Interviewer: What surface of the target does the binder cover?

Designer: A face made mostly of beta strands and their neighbouring loops, rich in asparagine, threonine and serine, with some aromatic side chains. The target is a DUF4402 domain-containing protein from an Ignavibacteria bacterium, possibly just one domain of it, and the binder is a nanobody. All structures and binding changes here are computed predictions, not experimental observations.

Interviewer: The target sequence is: MKHFGKLLTFIIICHSILSAQQVSVPGTARVNMIKPLSITAINNSINFGEIFLTGSAFVYNLHPSQGAVFRIEGHPNRNVIISFSSTSLSNAQWVSQYGGTVGSLNYTPYVVHTGASSVYDLPQVVTNGGSYQLQDVNQNGILYVWVGGTINIQANQPIGDYTGTFNITVTY

The starting nanobody, numbered sequentially rather than by an antibody scheme, is: EVQLQASGGGLVQAGGSLRLSCAASRSISGMVRVGWYRQAPGKQRELVASIAVEDTTFYPDSVKGRFAISRDNAENTVYLQMNSLKPEDTAVYYCNTITGGFEEFWGQGTQVTVSS

Here is the predicted structure of the unmutated complex.
């Protein structure tokens, strides 16, 4: 009675199990979702109005409360960089229609913010390239910016309608 | 309230130079504009120089190239350097400022007399 050997040897050879050492280390995945910036002109007009020449040079002023108003919206409590610059106003388009002498005016902006207030109250100076925090209003970052400034008028300033472009740039 | 004290006026010969000073009672670094005006007898007061925030300067054509405005924020003082003076520059010279609140303040005048 010999019922062993040759068939059982085939089954044992097929299953060698290797135990592998496993090592692991955790990493952290992270993303920060930021509310995008927007800027809205509540009033985009920096209007010095009608100015009568006097025959003498003088400075004319526009108070920021009477100037342009912008609302900045974005991520609450995040700082933004606000940039703007002086620009030249020209009567060249007016002269092209009506004749006369082309002149220029240097416009120097004066900029303030009132935080999240849509009313001109407790203004704080905004400097070119300065950093300012968006105030949190119901998880919306808000800042109101008001723009006035000054122009310098020559004694013999050419007459006509002076226009130019004011640009305000906001970045994170 | 800002007090402004102008000084440095006097008598000078044509072609000469003079330097005016305007001392402020508080910081000038936050002011919208500081300027110099002049008024001769029987004439309107006229701007001769201004310096705005970030040190942007302006000169009317009558003095451009001859006058230079500068400021020293540490000393709260504004200067007017006047070169190549002419008899027509004879006037009382005033400094003025526009503050951050857009209020305007004037200094006492200083006499500049240019003889031929």
């Amino acid at each position: 009675m010999k019922h062993f050997g040759k068939l059982l040897t085939f089954i044992i050879i097929c299953h060698s199990i290797l135990s592998a050492q496993q090592v692991s280390v955790p990493g952290t995945a992270r993303v920060n979702m930021i509310k995008p910036l927007s800027i809205t002109a509540i009033n985009n007009s920096i209007n010095f109005g009608e100015i009568f020449l006097t025959g003498s040079a003088f400075v004319y002023n526009l108070h920021p409360s009477q100037g342009a108003v912008f609302r900045i919206e974005g991520h609450p409590n995040r700082n933004v960089i606000i940039s703007f610059s002086s620009t030249s106003l020209s009567n060249a388009q007016w002269v092209s229609q009506y004749g006369g002498t082309v002149g220029s005016l240097n416009y120097t902006p004066y900029v303030v913010h009132t935080g999240a207030s849509s009313v001109y109250d407790l203004p704080q100076v905004v400097t070119n390239g300065g950093s300012y925090q968006l105030q949190d209003v119901n998880q919306n970052g808000i800042l109101y910016v008001w723009v006035g400034g000054t122009i310098n008028i020559q004694a013999n300033q050419p007459i006509g309608d002076y226009t130019g472009t004011f640009n305000i740039t906001v970045t994170y | 309230e800002v007090q402004l004290q102008a000084s440095g006026g006097g008598l000078v010969q044509a072609g000469g130079s003079l330097r005016l000073s305007c001392a402020a009672s508080r910081s000038i670094s936050g002011m919208v504009r500081v300027g110099w005006y002049r008024q001769a007898p029987g004439k309107q007061r006229e701007l001769v120089a201004s310096i705005a925030v970030e040190d942007t300067t302006f000169y009317p054509d009558s003095v451009k190239g001859r006058f230079a405005i500068s400021r020293d924020n540490a000393e709260n003082t504004v200067y007017l350097q006047m070169n190549s003076l002419k008899p027509e520059d004879t006037a009382v010279y005033y400094c003025n400022t526009i503050t951050g609140g857009f209020e305007e303040f004037w200094g006492q005048g200083t006499q500049v007399t240019v003889s031929s």

Each round is compared with the working design, the best so far. What does F58E do, in CDR2?

Designer: It ranks far worse and is dropped. The binder's Phe58 packs against target Asn152 and Gln154. Glutamate keeps Asn152 and hydrogen-bonds to target Asn106, but leaves Gln154, which also loses a hydrogen bond from binder Asp61. New contacts elsewhere apparently cannot make up for the ring.

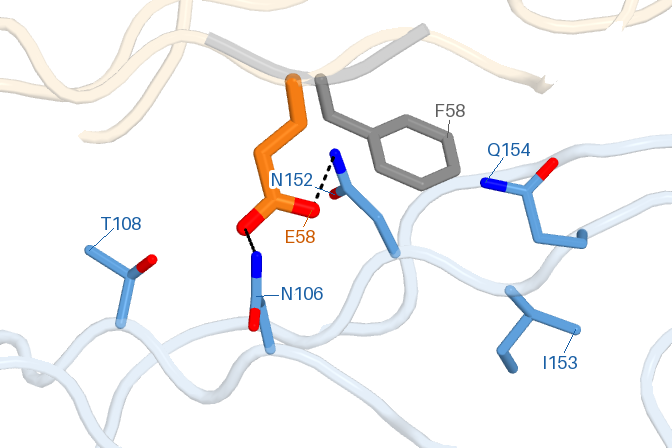
F58E near target Asn106, Asn152 and Gln154, with the old side chain gray, the new one orange and target residues blue. Only one of the repeated predictions is pictured each time, with dashes for its possible hydrogen bonds; the text counts only contacts that most of the models share.

Interviewer: And F102L, in CDR3?

Designer: Predicted affinity decreases sharply, so Phe102 stays. Its ring lies against target Asn61, Leu62, His63, Pro64 and Tyr110. With leucine, the model cannot place the binder reliably, which suggests that this patch needs a broad aromatic side chain.

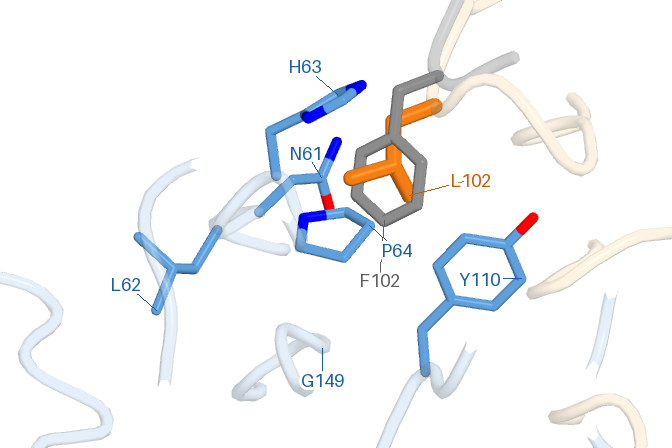
F102L beside target Asn61, Leu62, His63, Pro64 and Tyr110.

Interviewer: What about I98L, in the same loop?

Designer: It ranks better and becomes the working design. Isoleucine only grazes target Asn61, while leucine packs against it, perhaps because it branches farther from the backbone. Binder Arg33 also gains a hydrogen bond to that asparagine, and binder Val53 meets target Tyr110.

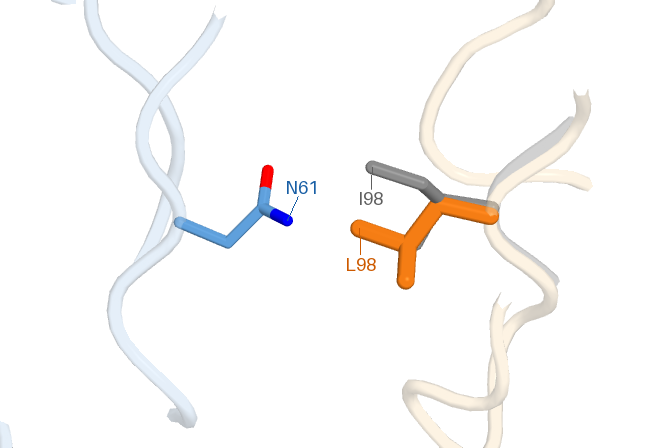
I98L next to target Asn61.

Interviewer: How does E54D fare, in CDR2?

Designer: Predicted affinity increases, and the mutation is kept. Glutamate hardly reaches target Asn128, whereas aspartate hydrogen-bonds to target Ser86. The charge is unchanged, so the shorter side chain probably positions it better. The backbone of binder Tyr59 also gains a hydrogen bond to target Gln154.

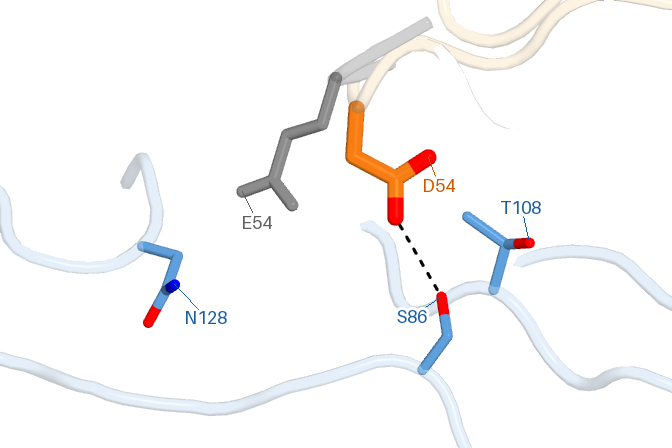
E54D with target Ser86, Thr108 and Asn128.

Interviewer: What happens with G100Y, in CDR3?

Designer: The design is less likely to bind, by the model, so glycine remains. In the working design, Gly100 just brushes target Tyr110. Tyrosine makes a backbone hydrogen bond to it and packs on both it and target Val125. Those added contacts do not explain the decline.

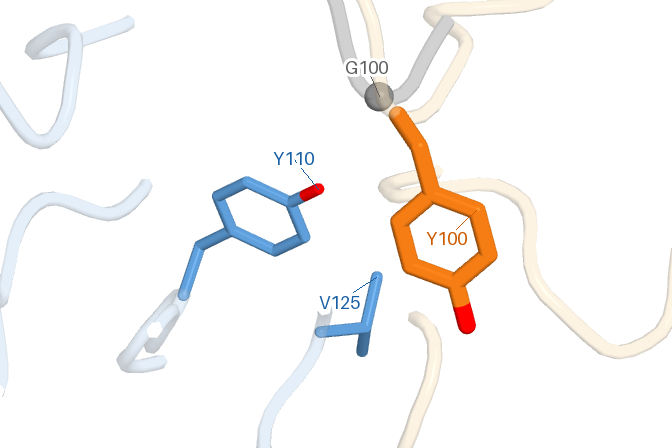
G100Y beside target Tyr110 and Val125.

Interviewer: And G100E at that position?

Designer: It ranks about the same and is not adopted. In place of glycine's light touch on target Tyr110, glutamate packs on target Val125, while binder Gly30 gains a backbone hydrogen bond to Tyr110. So glycine seems replaceable here, though neither substitution helps.

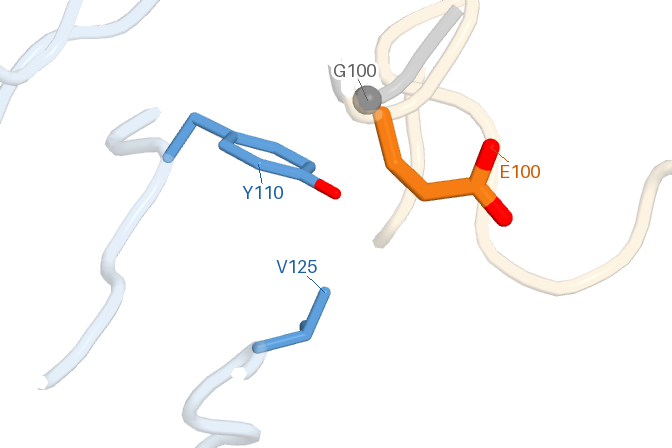
G100E beside target Tyr110 and Val125.

Interviewer: What does A52N do, in CDR2?

Designer: Predicted affinity decreases, and Ala52 stays. Alanine packs on target Thr108, and asparagine keeps that contact while adding a hydrogen bond. Possibly the larger amide crowds the spot, or the bond fails to repay the cost of shedding water.

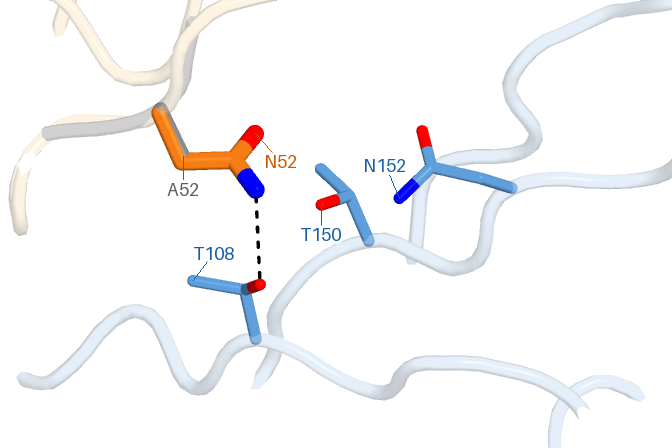
A52N with target Thr108, Thr150 and Asn152.

Interviewer: How about G30T/R33V/S50N, spanning CDR1 and CDR2?

Designer: Together they make the design more likely to bind, by the model, and all are carried forward. Where Gly30 skims target Tyr110, threonine hydrogen-bonds to it through the backbone and packs on target Val125. Arg33 rests on target Val59, but its replacement has no lasting contact, and binder Leu47 leaves Val59 too. Asn50 preserves serine's hydrogen bond to target Asn152. This round cannot assign credit to any one mutation.

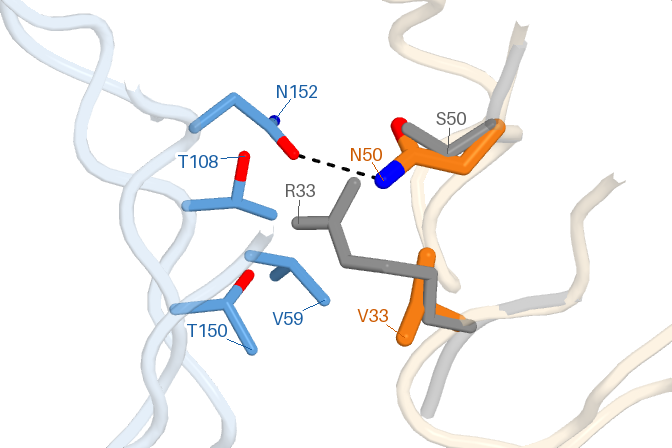
R33V/S50N with target Val59, Thr108, Thr150 and Asn152.

Interviewer: Back in CDR2, what about F58N?

Designer: It ranks far worse and is set aside. Like glutamate, asparagine hydrogen-bonds to target Asn106 and stays on Asn152, but gives up the ring's packing on Gln154. Binder Thr30 also loses target Val125, and framework Gln44 loses contacts with target Thr54 and Ser56. Since asparagine is neutral, charge alone is unlikely to explain the glutamate result.

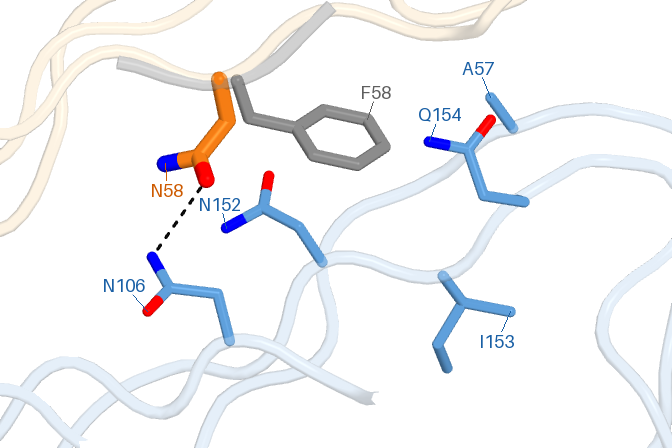
F58N near target Asn106, Asn152 and Gln154.

Interviewer: What comes of D54R/F58W/F102N?

Designer: A large decrease in predicted affinity, and none is kept. The binder shifts on the target. Arg54 trades aspartate's bond to target Ser86 for packing on target Val125 and Thr127. Trp58 touches target Asn106 and Asn152 but misses Gln154. Asn102 contacts target Tyr60 and Asn61, bonding to the latter's backbone, and abandons the rest of phenylalanine's patch. Binder Thr30 and Val32 both leave target Tyr110. Replacing the phenylalanines is a plausible cause, but the effects cannot be separated.

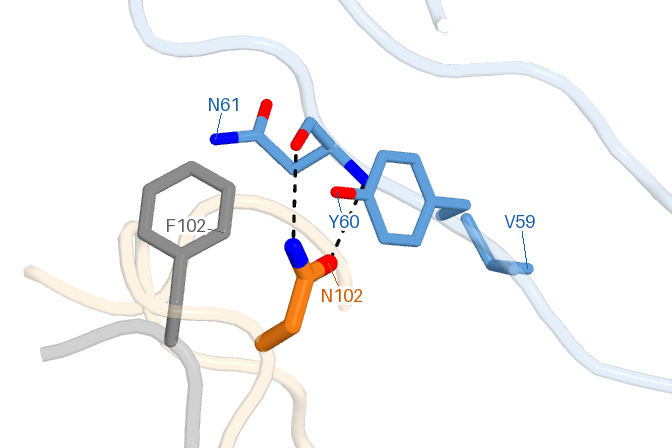
F102N near target Val59, Tyr60 and Asn61, with the old binder laid onto the new pose.

Interviewer: And Y59H, in CDR2?

Designer: Predicted affinity is essentially unchanged, and the working design keeps tyrosine. Tyr59 hydrogen-bonds to target Gln154 through its backbone, while histidine makes only a glancing contact. That bond seems to contribute little.

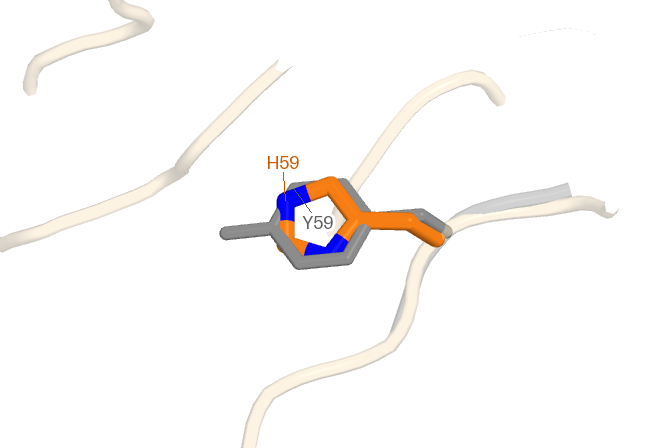
Y59H, with no target residue close enough to be drawn.

Interviewer: What does F58I do?

Designer: The design is much less likely to bind, by the model, so it is discarded. Isoleucine packs on target Asn106 and Asn152, where phenylalanine covers Asn152 and Gln154. Binder Leu47 regains target Val59, but binder Asp61 loses a hydrogen bond to Gln154, and binder Gln44 loses contacts with the Thr54 and Ser56 loop. Being hydrophobic does not appear sufficient.

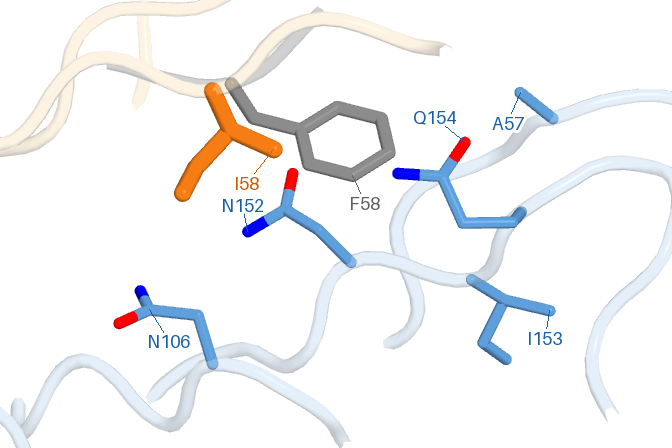
F58I near target Asn106, Asn152 and Gln154.

Interviewer: And F58M?

Designer: It ranks far worse, and Phe58 stays. Methionine is longer and more flexible than isoleucine, yet it also settles on target Asn106 and Asn152 and leaves Gln154. Binder Asp61 and Gln44 lose the same contacts. Flexibility seems a poor substitute for a flat ring.

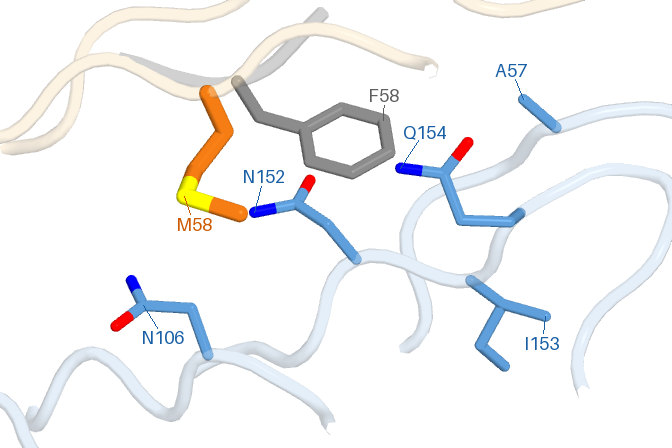
F58M near target Asn106, Asn152 and Gln154.

Interviewer: What about N50S, restoring the starting residue?

Designer: It ranks about level, so Asn50 remains. Either side chain hydrogen-bonds to target Asn152. With serine, binder Leu47 regains target Val59, while binder Gln44 stops packing on target Ser56. This suggests that the gain from G30T/R33V/S50N comes from G30T, R33V or both.

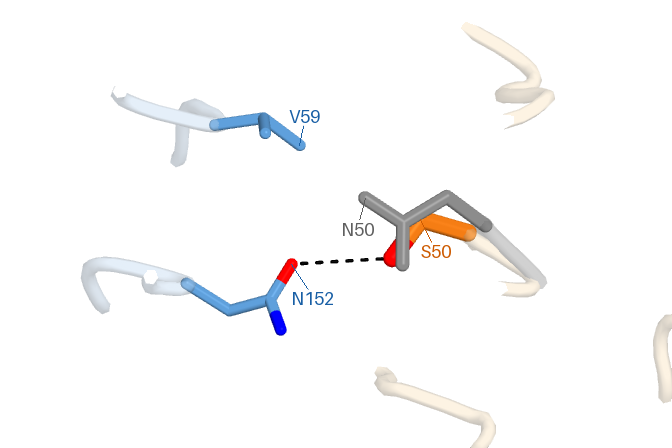
N50S with target Val59 and Asn152.

Interviewer: How does F58L fare?

Designer: Predicted affinity decreases steeply, and the mutation is dropped. Leucine keeps target Asn152 and touches the target's own Phe58, but loses Gln154. Binder Asp61 loses a hydrogen bond to Gln154, and binder Gln44 lets go of target Ser56. Every replacement at this position gives up packing on Gln154, so spanning it and Asn152 is probably what the ring contributes.

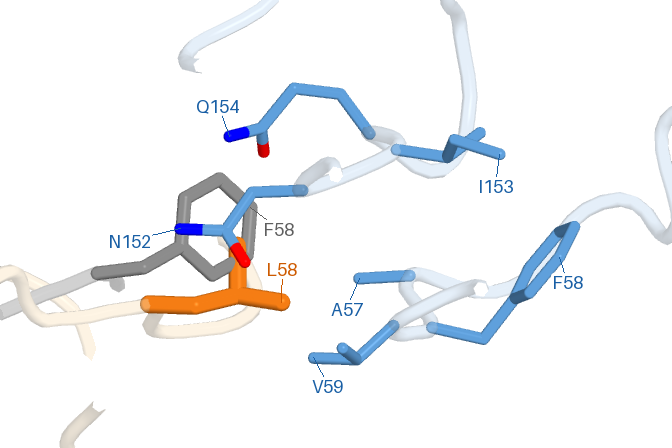
F58L near target Phe58, Asn152 and Gln154.

Interviewer: And L98W, in CDR3?

Designer: The design is about as likely to bind as before, by the model, so leucine stays. Both side chains pack on target Asn61, and with tryptophan binder Asp54 also touches target Thr108. Once Asn61 is reached, extra bulk appears to be tolerated without adding anything.

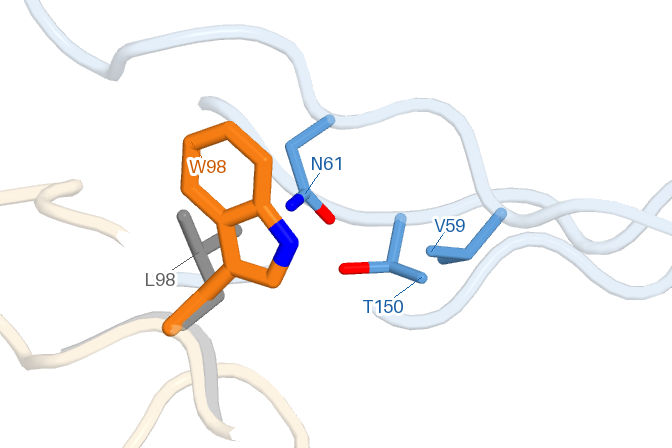
L98W with target Val59, Asn61 and Thr150.

Interviewer: Which design is best overall?

Designer: The one carrying G30T/R33V/S50N/E54D/I98L. It ranks far better than the start, and the model is confident in its interface.

Its sequence is: EVQLQASGGGLVQAGGSLRLSCAASRSISTMVVVGWYRQAPGKQRELVANIAVDDTTFYPDSVKGRFAISRDNAENTVYLQMNSLKPEDTAVYYCNTLTGGFEEFWGQGTQVTVSS

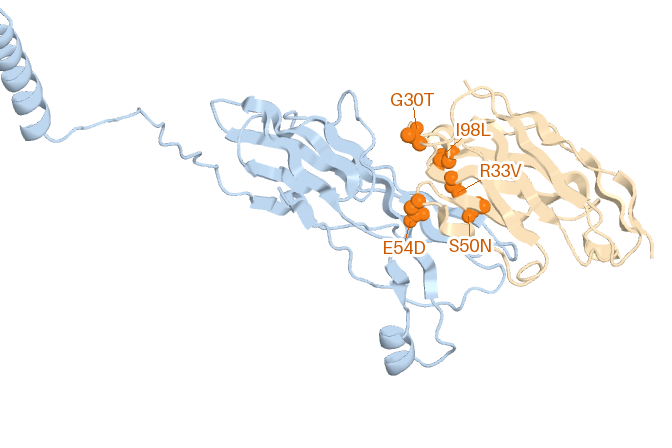
The final complex, with the target pale blue, the binder pale orange and side chains that differ from the start as orange spheres.

Interviewer: So what does this target want from a binder?

Designer: Above all, the predictions favor two phenylalanines: binder Phe58 across target Asn152 and Gln154, and binder Phe102 against target Asn61 through Pro64 and Tyr110. Around them, they favor leucine at binder position 98 to reach target Asn61, aspartate at 54 for target Ser86, alanine at 52 against target Thr108, and serine or asparagine at 50 for target Asn152. Binder Thr30 and Val33 are favored as a pair, with Thr30, Val32 and Val53 meeting target Tyr110.

The framework takes part too, though no mutation probes it. Binder Leu47 pairs backbones with target Ala57, Gln44 bonds to target Thr54 and Ser56, and Asp61 bonds to target Gln154.

The predictions argue against trading the ring at binder position 58 for a polar or aliphatic side chain, and against leucine at 102, tyrosine at 100 or asparagine at 52. Even on this polar surface, an extra hydrogen bond does not guarantee higher predicted affinity, and keeping both rings in place comes first.